Antibody replacements against an archaeal SCP-2 protein

The target is an SCP-2 sterol transfer family protein from a Candidatus Lokiarchaeota archaeon: MVDAELIKQLIELRDKEKREAKDALTLFGIYKELVKDIEEVKEELDDMDEIIIQNNYTDADFKYWVKLGNGKFDVGQGEASDPSVIMNADTETWSGLGSGDIDATSAYMAGDLSIEGNLQDAMAYGEVLDLIRDFIEDLEE

The starting binder is an antibody Fv: VH: QVQLQESGPGLVAPSQSLSITCTVSGFSPSNAVDNWVRQPPGKGLEWLGMILADGSTFYNSALKSRLSISKDNSKSQVFLKMNSLHTDDTARYYCARSEGAPGLYWGQGTTLTVSS VL: DIVLTQSPASLSASVGETVTITCRASGNIYNSLAWYQQKQGKSPQLLVYYASRLADGVPSRFSGSGSGTQYSLKINSLQPDDFGSYYCQHMSNWQMTFGGGTKLEIK

The two are predicted to dock like this:
């Protein structure tokens, strides 16, 4: 069911020795395609109102946004016009969050991740990401 | 440097309610997260719950039905309430704060004894 | 709900020895693990966060390691000041849990 090319791209990104800020767009572009094949994620996206997450790098001139809900999952570079949540972190922290080496709650408590705006929307976003990562982890078994 | 001091009743009877106040002195950033943790005599640490800067609360799921955490930023105070006390609730109760750096700043704790 | 199981519950060792304390999680915790030291009658103090990062001011003879569900705190060259209790702690999804603790007694 899952496109074998998407799996290959995930493996290539995971195996990259030094992550760059723009790798977030590649990863979330893959997520956008993967969620079409993840029934549990599709059901969650159908059950939630649209939220807009703004992700900013504090140590690079790079920003991207994620829109999710109303049955959609989308990503783009730059600033969203009216984000529900603004998240700020440096490249090392974003890389750890993406790889699962750093938990978002722990990073927030340590001051490595700032979360501005609707905390419940940030939590809903985190839950969707967890579902996607669980699916990916099951494939790699 | 932040300082935390707990104050509470010391001794209460079973089935009554506990109310403990944590008074925070020193700087208090708007991103502070305050936790309650208890430690029964000679035993380990048990997290009770936390309150975030925006007032959102999260609780230990095993104790959630008996706990309430609130705060008053204008007085630099955080409150713990616990209902339906048992003798098993005898412990030292700590407040502990996270302020955008790894780890918690702990108060000295206050002892609660639940005894008839 | 993540459960943290520490072992051993108690440990005796001599000054100068190396000891290892382990913490097992009931599920993958993705390196979201901290270690605390609590001396008798005192509040806990942070040693390690993110499984392996040493907190400011902590001697380099302390180190953390592990991944997935298995984590360790290693203390090289034990000093008299190292006796006390040690706790692992997990934080994720706005929940905090502590391991049962390890009492370290210096001979």

The site centers on the target's helical Thr105, Tyr108, Met109, Leu119 and Met123, bordered by acidic residues. Numbering runs sequentially along each chain. All structures and effects on binding are computed, not measured. Each candidate is compared with the parent, the best design so far.

What do heavy-chain S98Y and light-chain S32T and Y50W do? Ser98 hydrogen-bonds to target Met109, Ser32 to target Ser106, and Tyr50 to target Asp112.

Result: Predicted binding is unchanged, and the parent stays. Those bonds disappear, but Tyr98 rests against target Met109 and Trp50 against Ala110, so nonpolar contact may compensate.

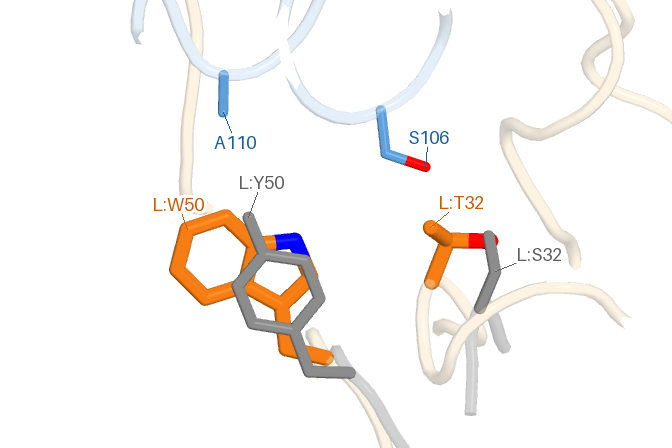
Light-chain Y50W and S32T near target Ser106 and Ala110, with old side chains gray, new ones orange and target residues blue. Here and below, any dashes link polar atoms that lie close in one sampled model; only those that persist from model to model count as bonds in the text.

How do heavy-chain P102A and light-chain N31S fare? Pro102 lies against target Ala110, and Asn31 grazes target Asp101.

Result: The candidate ranks lower and is dropped. Neither new residue keeps a steady contact, and heavy-chain bonds to the backbone of target Met109 and Ala110 vanish. Proline's rigidity may have supported its loop.

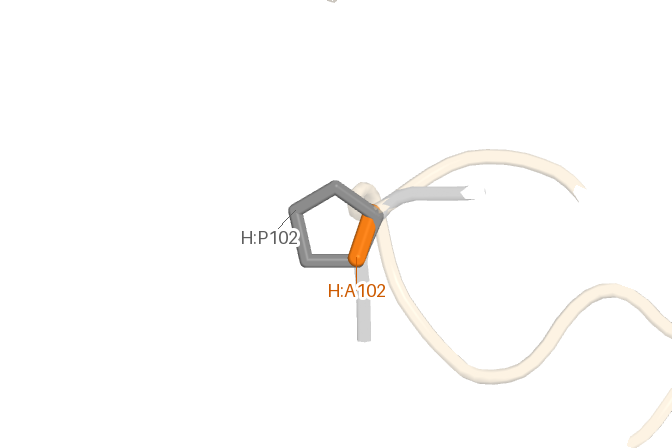
Heavy-chain P102A, with no target residue near enough to draw.

What about heavy-chain V33I with light-chain Y50Q? Val33 contacts target Met109, while Tyr50 covers target Ile102 and Ser106 and bonds to Asp112.

Result: Predicted binding is reduced, so the parent stands. No reliable pose emerges, leaving crowding by isoleucine or loss of the aromatic ring as guesses.

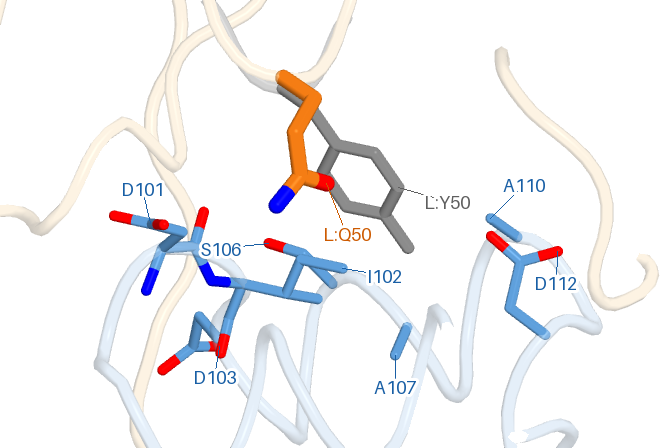
Light-chain Y50Q, placed on the parent's pose, near target Ile102, Ser106 and Asp112.

How do heavy-chain F58H and G100F compare? Phe58 leans on target Met123, and Gly100 skims target Met109, Ala110 and Gly111.

Result: The pair is predicted to destabilize the complex greatly and is discarded. The pose is uncertain, but histidine may be too polar for its methionine neighbor, or phenylalanine too bulky for the loop.

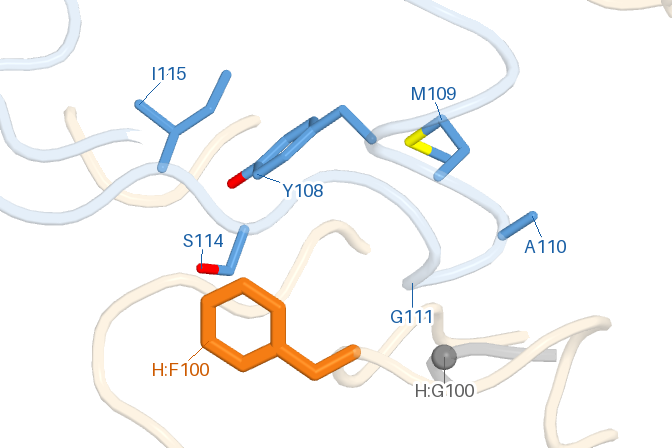
Heavy-chain G100F near target Met109, Ala110 and Gly111.

What follows from heavy-chain D54E, S56E and G100E? Asp54 and Ser56 only brush target Leu119, and Gly100 sits lightly by target Ala110.

Result: The ranking is about level, and the parent remains. Glu54 hydrogen-bonds to target Tyr108, while Glu56 bonds to Gln120 and contacts Leu119. Lost heavy-chain contacts with target Ala110 may cancel these gains.

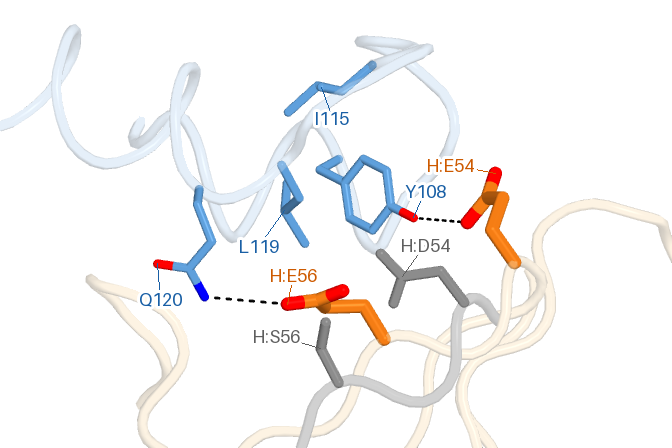
Heavy-chain S56E and D54E near target Tyr108, Leu119 and Gln120.

What happens with heavy-chain F58Y and light-chain Y30L and Y50I? Phe58 meets target Met123, Tyr30 bonds to target Glu137, and Tyr50 to target Asp112.

Result: This candidate ranks lower and is set aside. Leucine and isoleucine cannot replace the tyrosines' hydrogen bonds, but without a dependable pose the cause stays open.

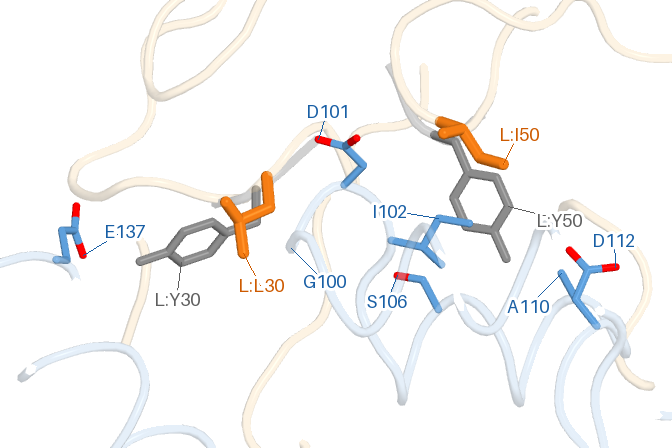
Light-chain Y50I and Y30L, placed on the parent's pose, near target Asp112 and Glu137.

What comes of heavy-chain G100R with light-chain N28S and W94T? Gly100 grazes target Met109, Asn28 has no regular partner, and Trp94 spans target Thr105, Tyr108, Leu119 and Met123.

Result: Predicted binding falls, and the parent is kept. The pose is unresolved, though threonine is plausibly too small to cover the ring's nonpolar patch.

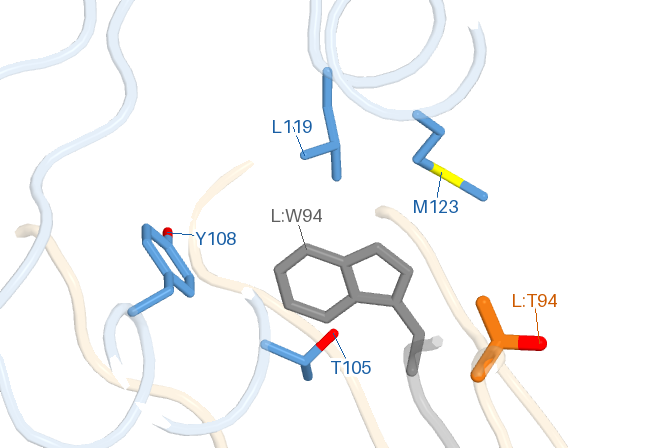
Light-chain W94T, placed on the parent's pose, near target Thr105, Tyr108, Leu119 and Met123.

How do heavy-chain S56F and P102R fare alongside light-chain N31K? Ser56 brushes target Leu119, Pro102 contacts target Ala110, and Asn31 grazes target Asp101.

Result: The set is predicted to destabilize the complex and is dropped. No trustworthy pose explains why, although both candidates replacing Pro102 also change light-chain Asn31 and rank lower.

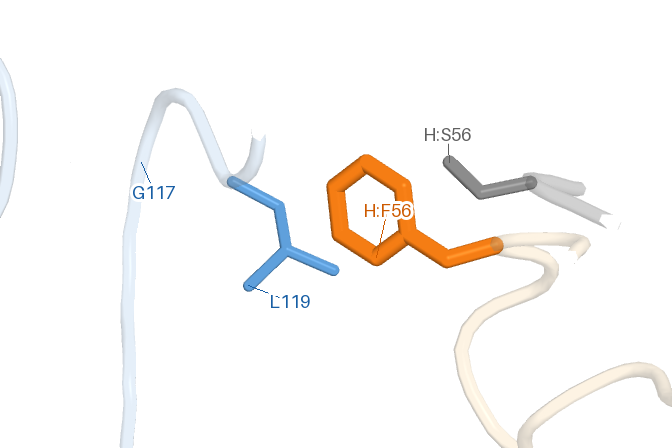
Heavy-chain S56F near target Gly117 and Leu119.

What about heavy-chain V33N, N35Y and D54R? Val33 rests on target Met109, which Asn35 just reaches, and Asp54 skims target Leu119.

Result: The candidate ranks far below the parent, which stays. Its placement is uncertain, but polar asparagine or bulky tyrosine may fit poorly beside the methionine.

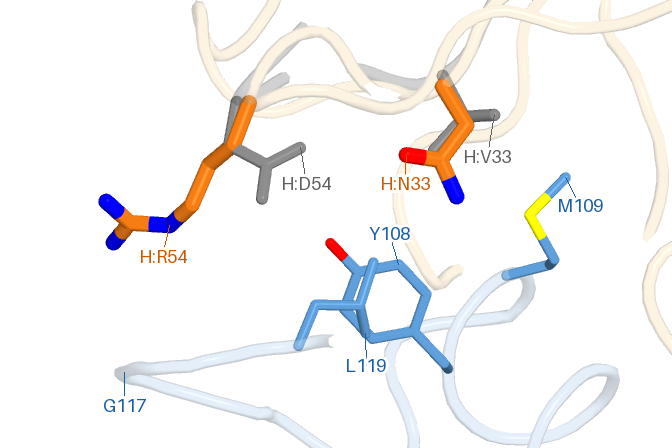
Heavy-chain D54R and V33N, placed on the parent's pose, near target Met109 and Leu119.

What do light-chain Y30M and S92R do? Tyr30 contacts target Gly100 and bonds to Glu137, while Ser92 only grazes target Asp103 and Thr105.

Result: Predicted binding is improved, making this the new parent. Met30 keeps only the Gly100 contact, while Arg92 forms salt bridges with target Asp103 and Asp130. Positive charge probably suits this acidic border.

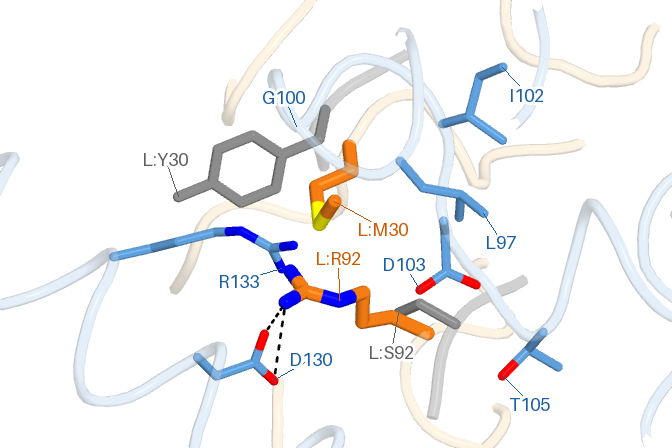
Light-chain Y30M and S92R near target Gly100, Asp103 and Asp130.

How do heavy-chain N31Y and light-chain M30K and W94F compare? Asn31 bonds to the backbone of target Tyr108 and Met109, and Met30 contacts target Gly100. Trp94 covers target Thr105, Tyr108 and Met123.

Result: The candidate ranks far higher and becomes the parent. Tyr31 lies against target Gly111, Lys30 forms a salt bridge with target Asp134, and Phe94 covers the same patch plus target Leu119. Charge pairing and a better-fitting ring may both contribute.

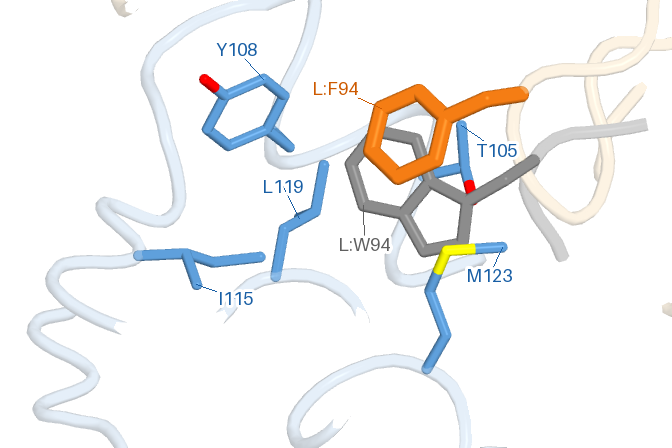
Light-chain W94F near target Thr105, Tyr108, Leu119 and Met123.

What happens with heavy-chain L52I and light-chain Y49N? Leu52 contacts target Tyr108, and the framework residue Tyr49 brushes target Ala110.

Result: Predicted binding is sharply reduced, so neither is kept. Ile52 still meets target Tyr108, but Asn49 has no steady contact, and heavy-chain Gly100 and Pro102 lose contacts with the target. Tyr49 may have braced their loop.

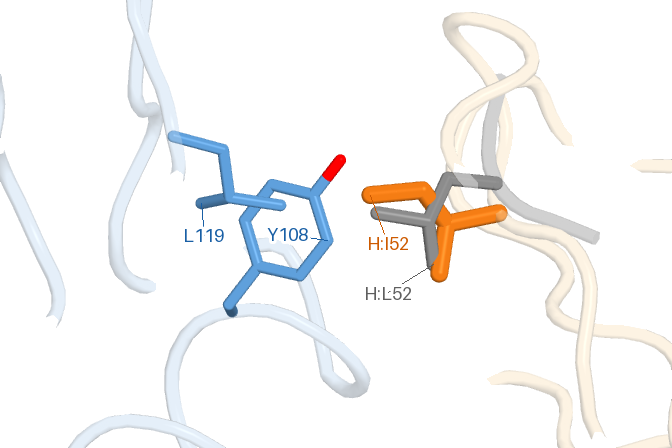
Heavy-chain L52I near target Tyr108 and Leu119.

What follows from heavy-chain V33I with light-chain M91Y and Q95T? Val33 contacts target Tyr108 and Met109, Met91 contacts target Ser106 and Met109, and Gln95 has no steady partner.

Result: The combination ranks much lower and is discarded. Ile33 and Tyr91 keep those contacts, Tyr91 adds a backbone bond to target Thr105, and Thr95 stays unengaged. The contacts do not explain the fall.

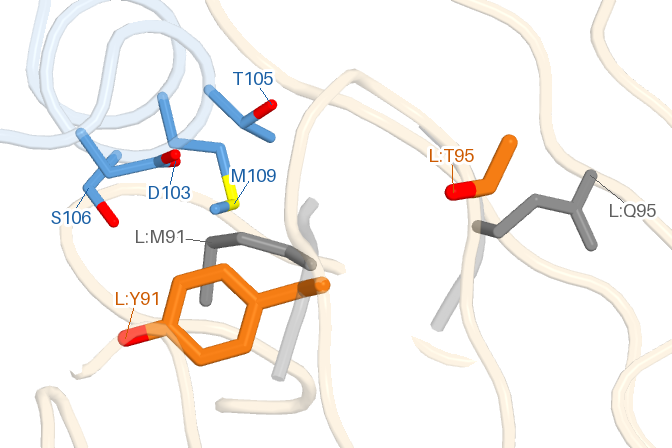
Light-chain M91Y and Q95T near target Thr105, Ser106 and Met109.

How do light-chain N31R, M91Y and R92G fare? Asn31 bonds to the backbone of target Asp101, Met91 contacts target Ser106 and Met109, and Arg92 pairs with target Asp103 and Asp130.

Result: They are predicted to destabilize the complex strongly, and the parent stands. Tyr91 keeps its neighbors, but Arg31 loses the bond and Gly92 the salt bridges. Light-chain Lys30 pairs with target Asp130 yet nears Arg133, a like charge. Lost polar contacts and repulsion may add up.

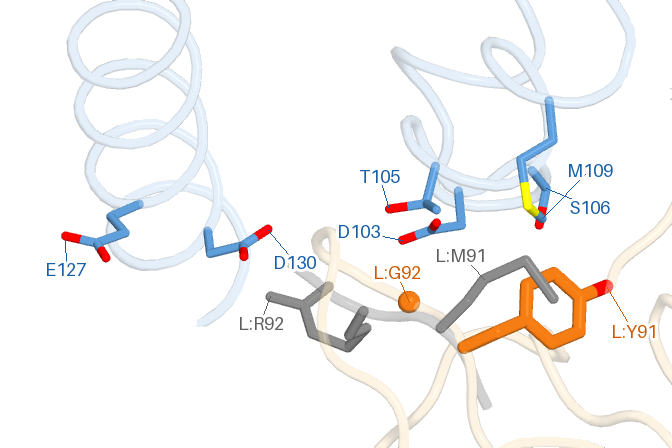
Light-chain M91Y and R92G near target Asp103, Met109 and Asp130.

What about heavy-chain F58V with light-chain M91Y and R92N? Phe58 covers target Leu119 and Met123, Met91 meets target Ser106 and Met109, and Arg92 pairs with target Asp103 and Asp130.

Result: The set is predicted to stabilize the complex and is carried forward. Val58 retains target Met123, Tyr91 contacts target Thr105 and Met109, and Asn92 hydrogen-bonds to target Asp130. Heavy-chain Tyr31 also gains target Tyr108 and Met109. Tyr91's effect evidently depends on the accompanying replacements, and a neutral partner for Asp130 may suffice.

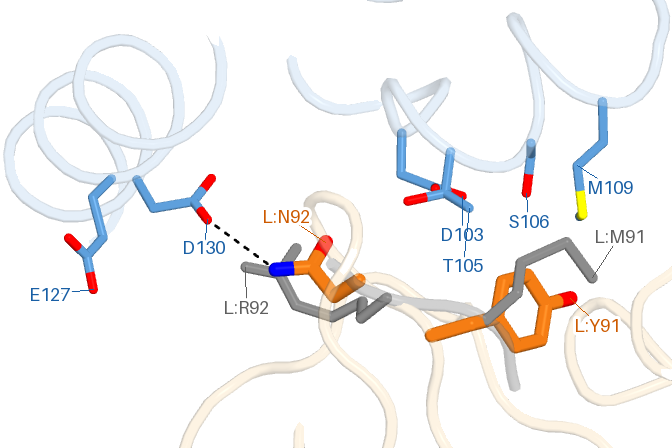
Light-chain M91Y and R92N near target Thr105, Met109 and Asp130.

This candidate is the best overall, ranking far above the start with a confidently predicted interface. It carries heavy-chain N31Y and F58V and light-chain Y30K, M91Y, S92N and W94F: VH: QVQLQESGPGLVAPSQSLSITCTVSGFSPSYAVDNWVRQPPGKGLEWLGMILADGSTVYNSALKSRLSISKDNSKSQVFLKMNSLHTDDTARYYCARSEGAPGLYWGQGTTLTVSS VL: DIVLTQSPASLSASVGETVTITCRASGNIKNSLAWYQQKQGKSPQLLVYYASRLADGVPSRFSGSGSGTQYSLKINSLQPDDFGSYYCQHYNNFQMTFGGGTKLEIK

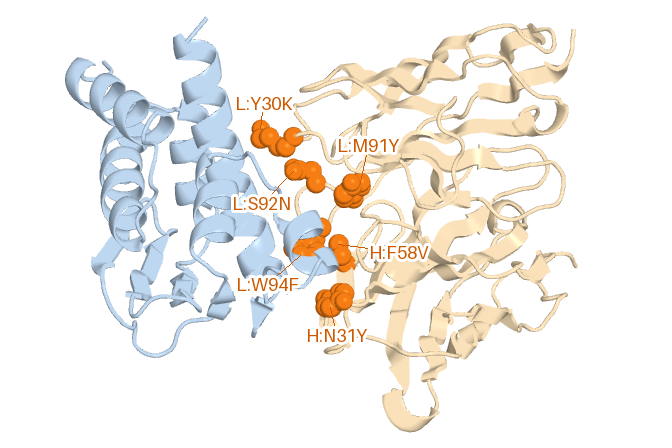
The final complex, target pale blue and binder pale orange, with changed side chains as orange spheres.

What does this target want? No replacement was tried alone, but the predictions favor nonpolar cover for target Tyr108, Met109, Leu119 and Met123. Aromatic rings at heavy-chain 31 and light-chain 91 and 94 provide it, supported by heavy-chain Val33, Leu52, Val58 and Pro102. At the acidic border, they favor a positive light-chain 30 for target Asp134 and a hydrogen-bond donor at light-chain 92 for target Asp130. They disfavor combinations that replace heavy-chain Val33 or Pro102, alter light-chain Asn31 or Tyr49, or remove the aromatic ring at light-chain 50 or 94.